# Redesigning an antibody Fv against a Roseateles cupin

The starting design was an antibody Fv that sat on loops and strands of a cupin from Roseateles, mainly through its VH domain. Every structure and binding outcome described here came from a model rather than from a measurement.

Target: MPDGPLRLLVNRYVIREGANLPWHLHPEQRYAYVESGSIRVEDERGNSQVYAPGQTLVEQRQVVHRGINLGQGEVSLLVFDYVPRGVHTNTVVRTSAP

Starting design: VH: EVKLQQSGAELARPGTSVKLSCKASGYDLTDHAMQWIKQRPGQGLEWIGAVNPEIGYTRFSQKFKGKATLTADKSSSTAYMQLSSLSSEDSAVYFCARQFNIYGPSGEIYLDYWGQGTSVTVSA VL: DIVMTQSQKFMSTSIGDRVSITCKASQNIGEFLAWYQQKPGQSPKLLIYSASNRATGVPDRFIGSESGTDFTLTISNMQSEDLADYFCQQDGKYPYAFGAGTKLELK

Computed backbone of the complex, before any changes:
């Protein structure tokens, strides 16, 4: 959890068929709920896990990872970010894979 | 910078096959679907299909099922389209185009980068 | 399958005019429609995505709008560099589809 006053950012992200989330990290820990579809999350340490509708996932702060849409159809995620006040984003995209 | 470099012009005989390539640079091929589009001389754009380069899943318009095969090779950063059983109807320019997905509540997409096109001419 | 109809194959216009190009979807596609510009000998270029949003670097004179299944690309104050073919594409439901195109010409 970050220090000081926090705000909660709540967003829905839709990952279309044929799209993947590139390698990225979150400065603060991210929480997500899979509303639909199946997504594989891989990190640079070699860990990999598949999440299905109704499951939740926690993305550790500062850990580089990516998401892969496994299906025909879209993935819909409900995403929660607790960030310091004044912060509007919680994602930093990497241009190269680990 | 993102670039899609397509293979050179093809001259082919009826009944044969050709395999067109689309080499991607400036991004990881597997992060974006690749769409393929046909344009006959003096005519409009016709959607052929799309491939997910990460997992190999494909979608086609009905007209191109059995005509086109879409593949991708991550190691060479190249997407391919094979056209089979060629006829004069297949003479056209063929484009590859990268699909960009806006990550937001609606999952909006568009084709942000296009290859230069490959001309295929089928003649006896 | 969804058919996209651009009823005008050619449109004659003059520099400085307001011109509107129409595209009709055979089914409800929401806002999942893009407009592409193609000049002779070139690949298509994205102008408008999601029915009304301009792509980066596209001049403000290009305006996308929708009403039901009717979509319009409007060019206010038409410029000589805007003489081109214009295609709509639905990208909401597989298989995706393009309209047949509209060519802008000088009077």
């Amino acid at each position: 959890m970050p220090d000081g006053p926090l705000r909660l950012l709540v967003n829905r992200y839709v990952i279309r068929e044929g799209a993947n989330l590139p390698w990225h990290l979150h400065p603060e820990q991210r929480y997500a709920y899979v509303e639909s579809g199946s997504i594989r999350v891989e990190d640079e340490r070699g860990n990999s896990q598949v999440y299905a509708p109704g499951q939740t996932l926690v993305e550790q702060r500062q850990v580089v990872h990516r998401g892969i849409n496994l299906g025909q159809g879209e993935v819909s995620l409900l995403v929660f970010d607790y960030v310091p006040r004044g912060v509007h984003t919680n994602t930093v995209v990497r241009t190269s894979a680990p | 910078e993102v670039k899609l470099q397509q293979s050179g012009a093809e001259l082919a005989r009826p009944g044969t096959s050709v395999k067109l390539s689309c080499k991607a640079s400036g991004y990881d091929l597997t992060d974006h679907a690749m769409q393929w589009i046909k344009q006959r001389p003096g005519q409009g754009l016709e959607w052929i299909g799309a491939v997910n380069p990460e997992i190999g899943y494909t979608r086609f318009s009905q007209k191109f099922k059995g005509k086109a095969t879409l593949t991708a090779d991550k190691s060479s950063s190249t997407a391919y389209m094979q056209l089979s059983s060629l006829s004069s109807e297949d003479s056209a320019v063929y484009f590859c185009a990268r699909q960009f997905n806006i990550y937001g509540p609606s999952g909006e997409i568009y084709l942000d980068y296009w290859g230069q096109g490959t001309s295929v001419t089928v003649s006896a | 399958d969804i058919v996209m109809t651009q009823s005008q194959k050619f449109m004659s216009t003059s520099i400085g005019d307001r011109v509107s190009i129409t595209c009709k979807a055979s089914q409800n596609i929401g806002e999942f429609l893009a407009w592409y510009q193609q000049k002779p000998g070139q690949s298509p270029k994205l102008l408008i995505y999601s029915a009304s949003n301009r792509a980066t670097g596209v001049p403000d004179r290009f305006i996308g709008s929708e009403s039901g299944t009717d979509f319009t690309l409007t060019i206010s104050n038409m410029q000589s560099e805007d003489l081109a073919d214009y295609f709509c594409q639905q990208d909401g439901k597989y298989p995706y589809a393009f309209g047949a195109g509209t060519k802008l010409e000088l009077k």

Residues are numbered sequentially along each chain, and binder residues carry the label VH or VL.

In CDR-H1, VH Thr30, Asp31 and Ala33 met target Asn20, Pro22 and Gly18, respectively. From CDR-H2, VH Glu54 formed salt bridges with target Arg40 and Arg66, and VH Arg59 paired with target Glu17. In CDR-H3, VH Tyr103 rested against target Leu21, while VH Gly104 shared a backbone hydrogen bond with target Val14. Target Arg16 was held by VH Gly107 and Ile109 together with VL Asp91 and Tyr96.

## 1. VH A33P

The mutation VH A33P was predicted to improve binding, and this variant became the running best. In CDR-H1, alanine had lain against target Gly18 and shared a backbone hydrogen bond with it. Proline, which has no amide hydrogen to donate, leaned on target Ala19 instead, and VH Asp31 lost its contact with target Pro22. These contacts did not readily explain the gain.

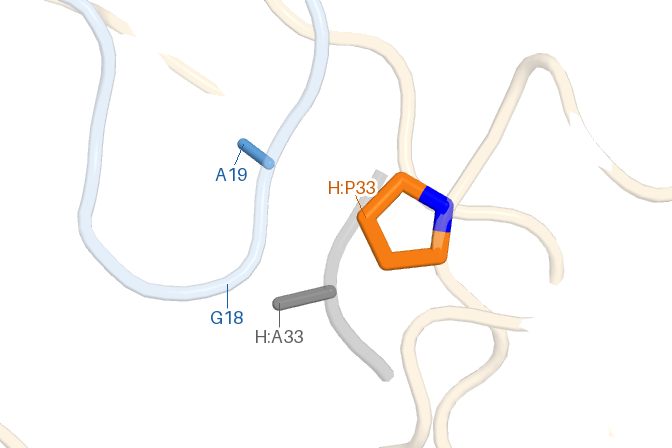
VH A33P beside target Gly18 and Ala19, with the old side chain in gray, the new one in orange and target residues in blue. Here and below, any dashes link polar atoms that lie close in one sampled model; the text goes by what most predictions agree on, which may be fewer bonds.

## 2. VH Y27F

With VH Y27F, computed binding stayed about level, so tyrosine was kept. This CDR-H1 residue had only grazed target Ser96, and phenylalanine made no lasting contact, suggesting that the hydroxyl contributed little.

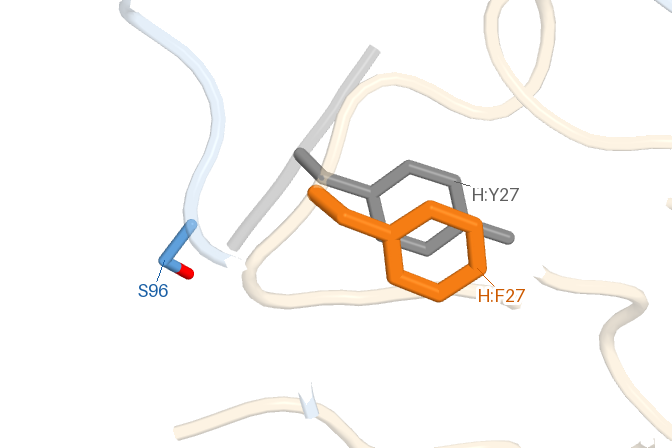
VH Y27F near target Ser96.

## 3. VH Y103I

VH Y103I made the modelled interaction stronger and joined VH A33P in the running best. The CDR-H3 tyrosine had packed against target Tyr13, Leu21 and Thr91 and hydrogen-bonded to target Arg30. Isoleucine gave up that bond but extended the packing to target Pro22 and His24.

Nearby, VH Phe100 settled on target Pro22, VH Asn101 met target Ala19, and the VH Asp31 backbone bonded to target Asn20. A compact, branched side chain probably fitted this largely nonpolar patch better and let its neighbours approach.

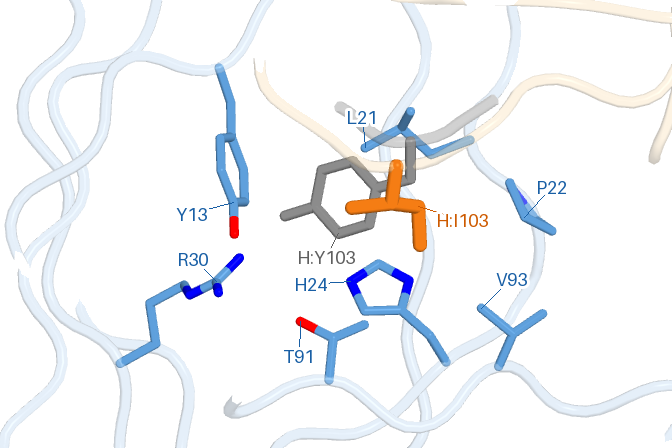
VH Y103I among target Tyr13, Leu21, Pro22, His24, Arg30 and Thr91.

## 4. VH I103T, P105L and S106F

The variant combining VH I103T, P105L and S106F was a far poorer predicted binder and was discarded. Of the isoleucine's partners, VH Thr103 retained only target Thr91. VH Leu105 gained packing against target Asn11 and Tyr13 and a backbone bond with target Val14, while VH Phe106, like the serine before it, hardly reached the target. Lost hydrophobic packing at VH 103 was a plausible cause, although the three CDR-H3 mutations were not separated.

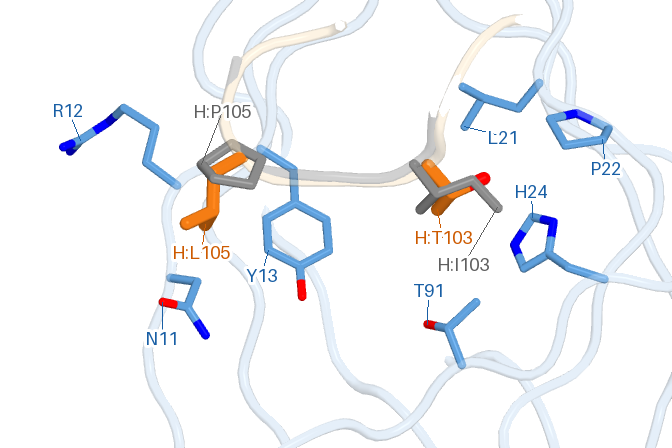
VH I103T and P105L with target Asn11, Tyr13, Leu21, Pro22, His24 and Thr91.

## 5. VH Y57L, F100W and I103F

Computed binding went down with VH Y57L, F100W and I103F, and the running best stood. The larger CDR-H3 side chains kept the old contacts and reached further, VH Trp100 to target Val93 and Thr95, and VH Phe103 to target Val93. VH Tyr110 and VL Thr56 also picked up target Pro98. In CDR-H2, however, VH Leu57 lost the tyrosine's hydrogen bond to target Glu17 and its close packing with target Glu17 and Gly18. That loss may have outweighed the additions, or the larger rings may have fitted less comfortably.

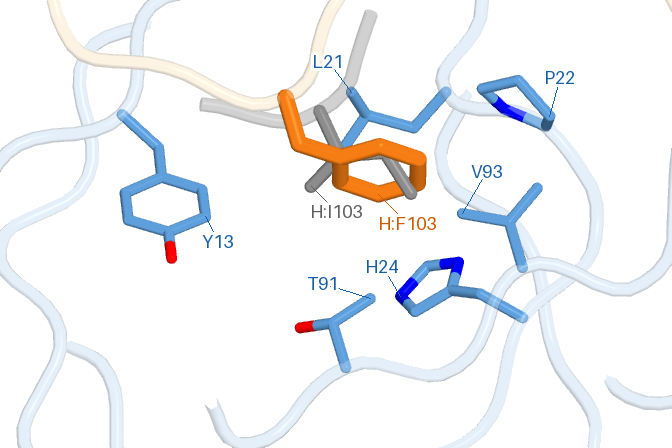
VH I103F against target Tyr13, Leu21, Pro22, His24, Thr91 and Val93.

## 6. VH H32F, VH S106R and VL Y94F

Together, VH H32F, VH S106R and VL Y94F gave a better predicted binder, and all three were carried forward. Like the residues they replaced, VH Phe32 and Arg106 only brushed the target, the first at Asn20 and Pro22 and the second at Val14. In CDR-L3, VL Phe94 lost the tyrosine's packing and hydrogen bond with target Glu17. The salt bridge from VH Arg59 to that glutamate also disappeared, as did the contacts of VH Asn101 with target Ala19 and Asn20. These losses left the improvement unexplained, and no single mutation could be credited.

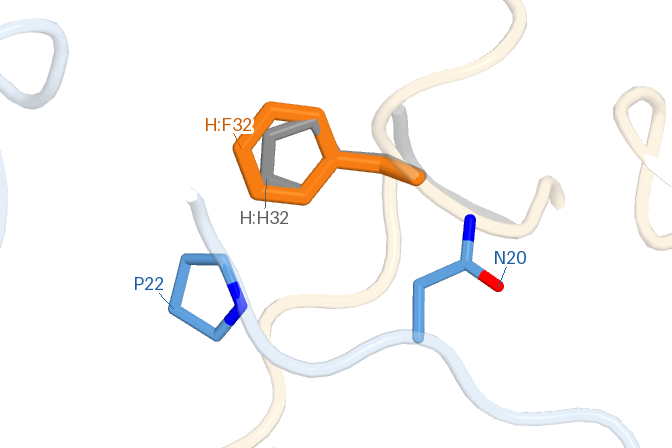
VH H32F near target Asn20 and Pro22.

## 7. VH T30G

VH T30G left the modelled interaction essentially unchanged and was not adopted. This CDR-H1 position bonded to target Asn20 and Arg66 through its backbone, which glycine could do as well. VH Glu54 meanwhile shifted its packing from target Ile68 to Arg66.

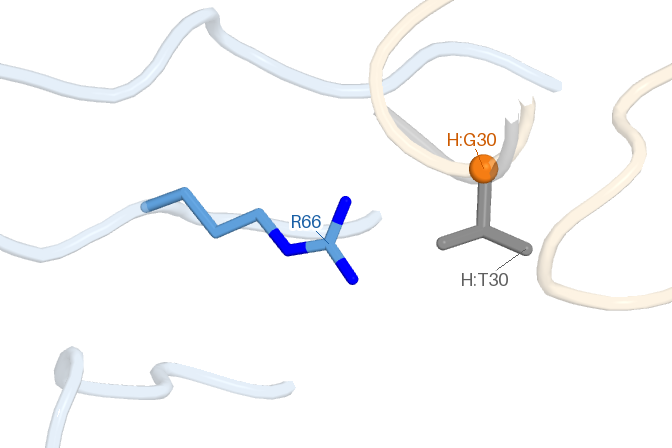
VH T30G beside target Arg66.

## 8. VH F100N, VH I103L and VL Y96R

The combination of VH F100N, VH I103L and VL Y96R was predicted to impair binding severely and was dropped. Leucine preserved the isoleucine's contacts and added target Val93, but VH Asn100 no longer covered target Pro22. VL Arg96 lost the tyrosine's hydrogen bond to target Arg16, whose positive charge may have repelled it. Hydrogen bonds from VH Thr30, Asp31 and Gly104 also broke, and gains such as the restored VH Arg59 salt bridge evidently did not compensate. The damage could not be assigned to one mutation.

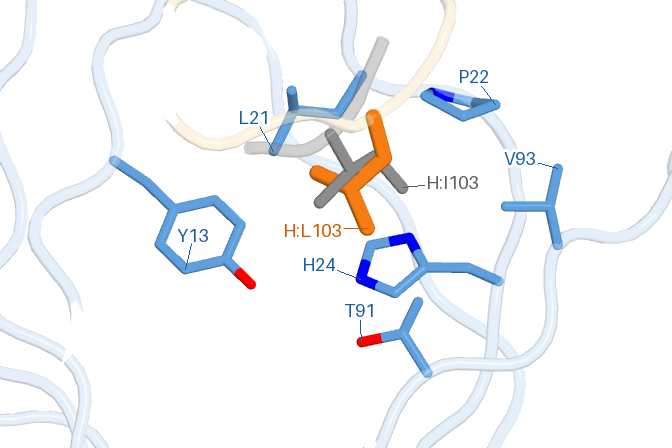
VH I103L among target Tyr13, Leu21, Pro22, His24, Thr91 and Val93.

## 9. VH I103Y

On the reversion VH I103Y, the modelled interaction got weaker, so isoleucine stayed. Tyrosine recovered its hydrogen bond to target Arg30 but did not pack against target Pro22. VH Pro105 also came away from target Tyr13, and VL Tyr96 lost its bond to target Arg16. As in variant 3, nonpolar fit appeared to be worth more here than an added polar contact.

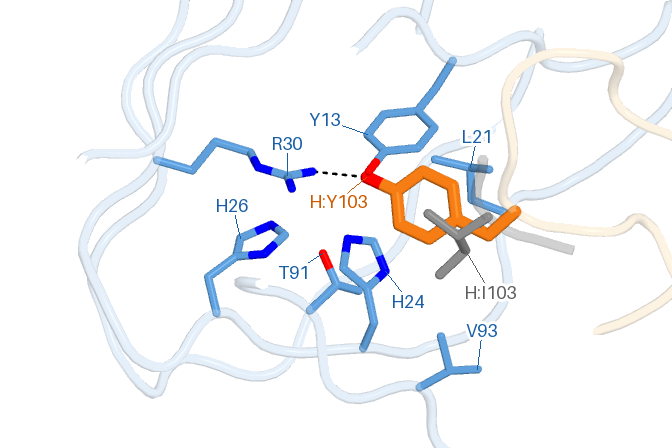
VH I103Y with target Tyr13, Leu21, His24, Arg30 and Thr91.

## 10. VH Y113F

VH Y113F made no clear difference to predicted binding and was set aside. At the end of CDR-H3, phenylalanine lost the tyrosine's contact with target Pro98, while VH Tyr110, VL Leu46 and VL Tyr49 took it up. As the last residue of the target chain, that proline may have changed partners easily.

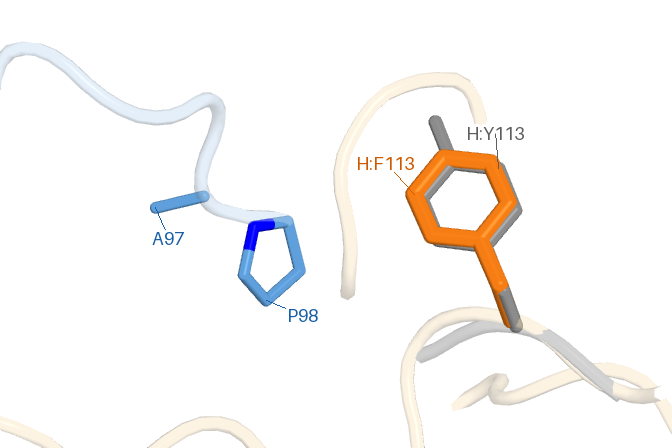
VH Y113F near target Ala97 and Pro98.

## 11. VH Y57R, VH G104F and VL G92N

Introducing VH Y57R, VH G104F and VL G92N produced a poorer predicted binder, which was not kept. VH Arg57 traded the hydrogen bond to target Glu17 for one to the backbone of target Leu70. VH Phe104 lost the backbone pairing with target Val14, and neighbouring VH Ile103 left target Tyr13. The VL Asn92 backbone gained a bond to target Arg16 as VL Tyr96 lost its own. This variant alone could not show which change mattered.

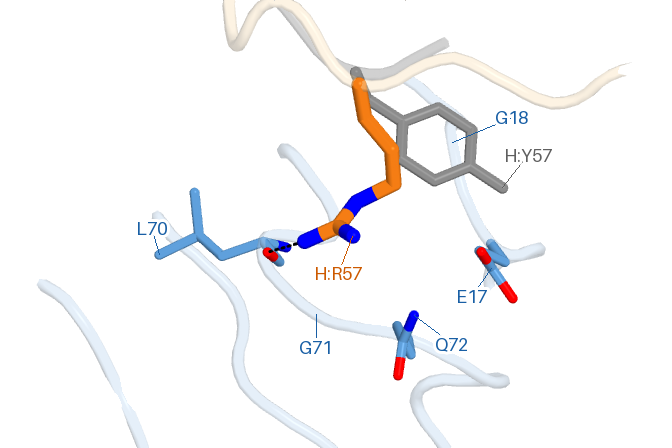
VH Y57R with target Glu17, Gly18, Leu70, Gly71 and Gln72.

## 12. VH I102L

Computed binding held roughly steady with VH I102L, and the running best was retained. Both isomers made only glancing contact with target Leu21, consistent with a minor role for this CDR-H3 side chain at the interface.

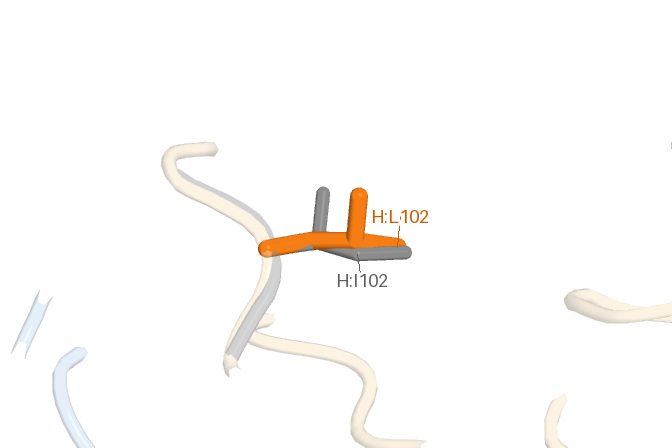
VH I102L, with no target residue close enough to be drawn.

## 13. VH G104F

On its own, VH G104F was predicted to impair binding, and glycine remained. Phenylalanine packed against target Tyr13, but VH Pro105 lost its contact there and the backbone bond to target Val14 again disappeared. Glycine probably allowed the close approach or backbone shape needed to pair with this strand. The same mutation could therefore have accounted for much of the decline in variant 11.

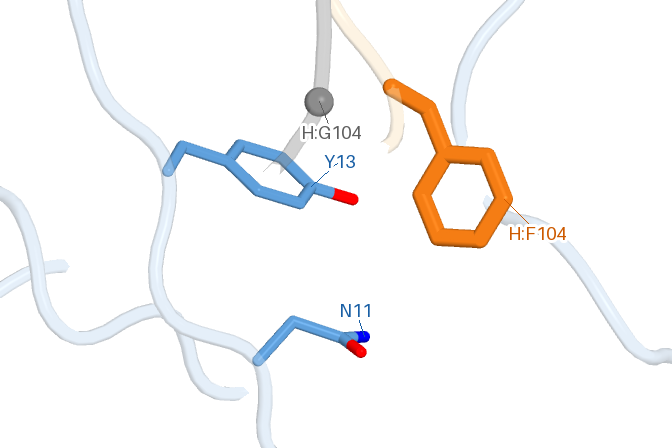
VH G104F beside target Asn11 and Tyr13.

## 14. VH I55T

The VH I55T variant was neither a better nor a poorer predicted binder, so isoleucine was retained. Both side chains merely skimmed target Ile68, Asn69 and Leu70, so a smaller, more polar residue at this CDR-H2 position had little packing to lose.

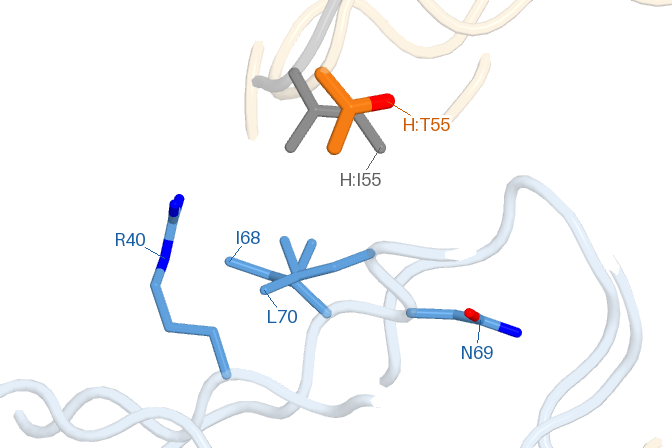
VH I55T near target Arg40, Ile68, Asn69 and Leu70.

## 15. VH P33S

After VH P33S, the modelled interaction was about as strong as before, and proline stayed. Proline had lightly touched target Gly18, Ala19 and Asn20. Serine hydrogen-bonded to the backbone of target Gly18, and VH Asn101 gained a bond to that of target Asn20. The proline ring was thus not essential, perhaps because these polar contacts made up for it.

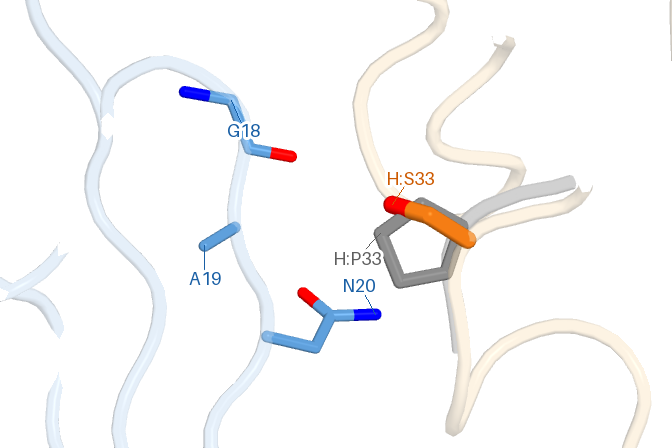
VH P33S beside target Gly18, Ala19 and Asn20.

## The final design

Variant 6 was the best overall and a far better predicted binder than the start. It carried VH H32F, A33P, Y103I and S106R with VL Y94F, and its interface was modelled with confidence.

Final design: VH: EVKLQQSGAELARPGTSVKLSCKASGYDLTDFPMQWIKQRPGQGLEWIGAVNPEIGYTRFSQKFKGKATLTADKSSSTAYMQLSSLSSEDSAVYFCARQFNIIGPRGEIYLDYWGQGTSVTVSA VL: DIVMTQSQKFMSTSIGDRVSITCKASQNIGEFLAWYQQKPGQSPKLLIYSASNRATGVPDRFIGSESGTDFTLTISNMQSEDLADYFCQQDGKFPYAFGAGTKLELK

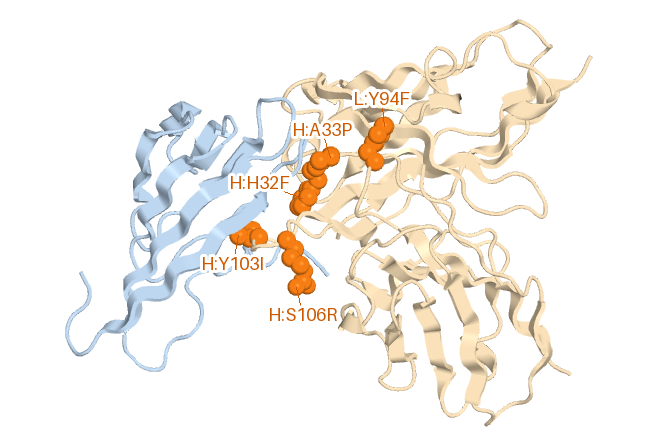
The final complex, with the target in pale blue, the binder in pale orange and side chains that differ from the start as orange spheres.

## What the target wants from a binder

The predictions favored isoleucine over tyrosine at VH 103, against target Tyr13, Leu21, Pro22, His24 and Thr91. They also favored glycine at VH 104, paired with the backbone of target Val14. At VH 33, proline did better than alanine, and serine served about as well. VH Phe32, VH Arg106 and VL Phe94 were supported only as a group.

The favored interface also used aromatic residues, with VH Phe100 on target Pro22, VH Tyr57 bonded to target Glu17 and VL Tyr96 bonded to target Arg16. Computed binding fell whenever these were replaced, though always alongside other mutations. Acidic VH Asp31 and Glu54 paired with target Arg66, the latter also with target Arg40, but neither was varied.

The substitutions tried at VH 27, 30, 55, 102 and 113 made little predicted difference. The models argued against bulk at VH 104 and tyrosine at VH 103 and, less certainly, against small polar residues at VH 100 or 103 and a positive charge facing target Arg16.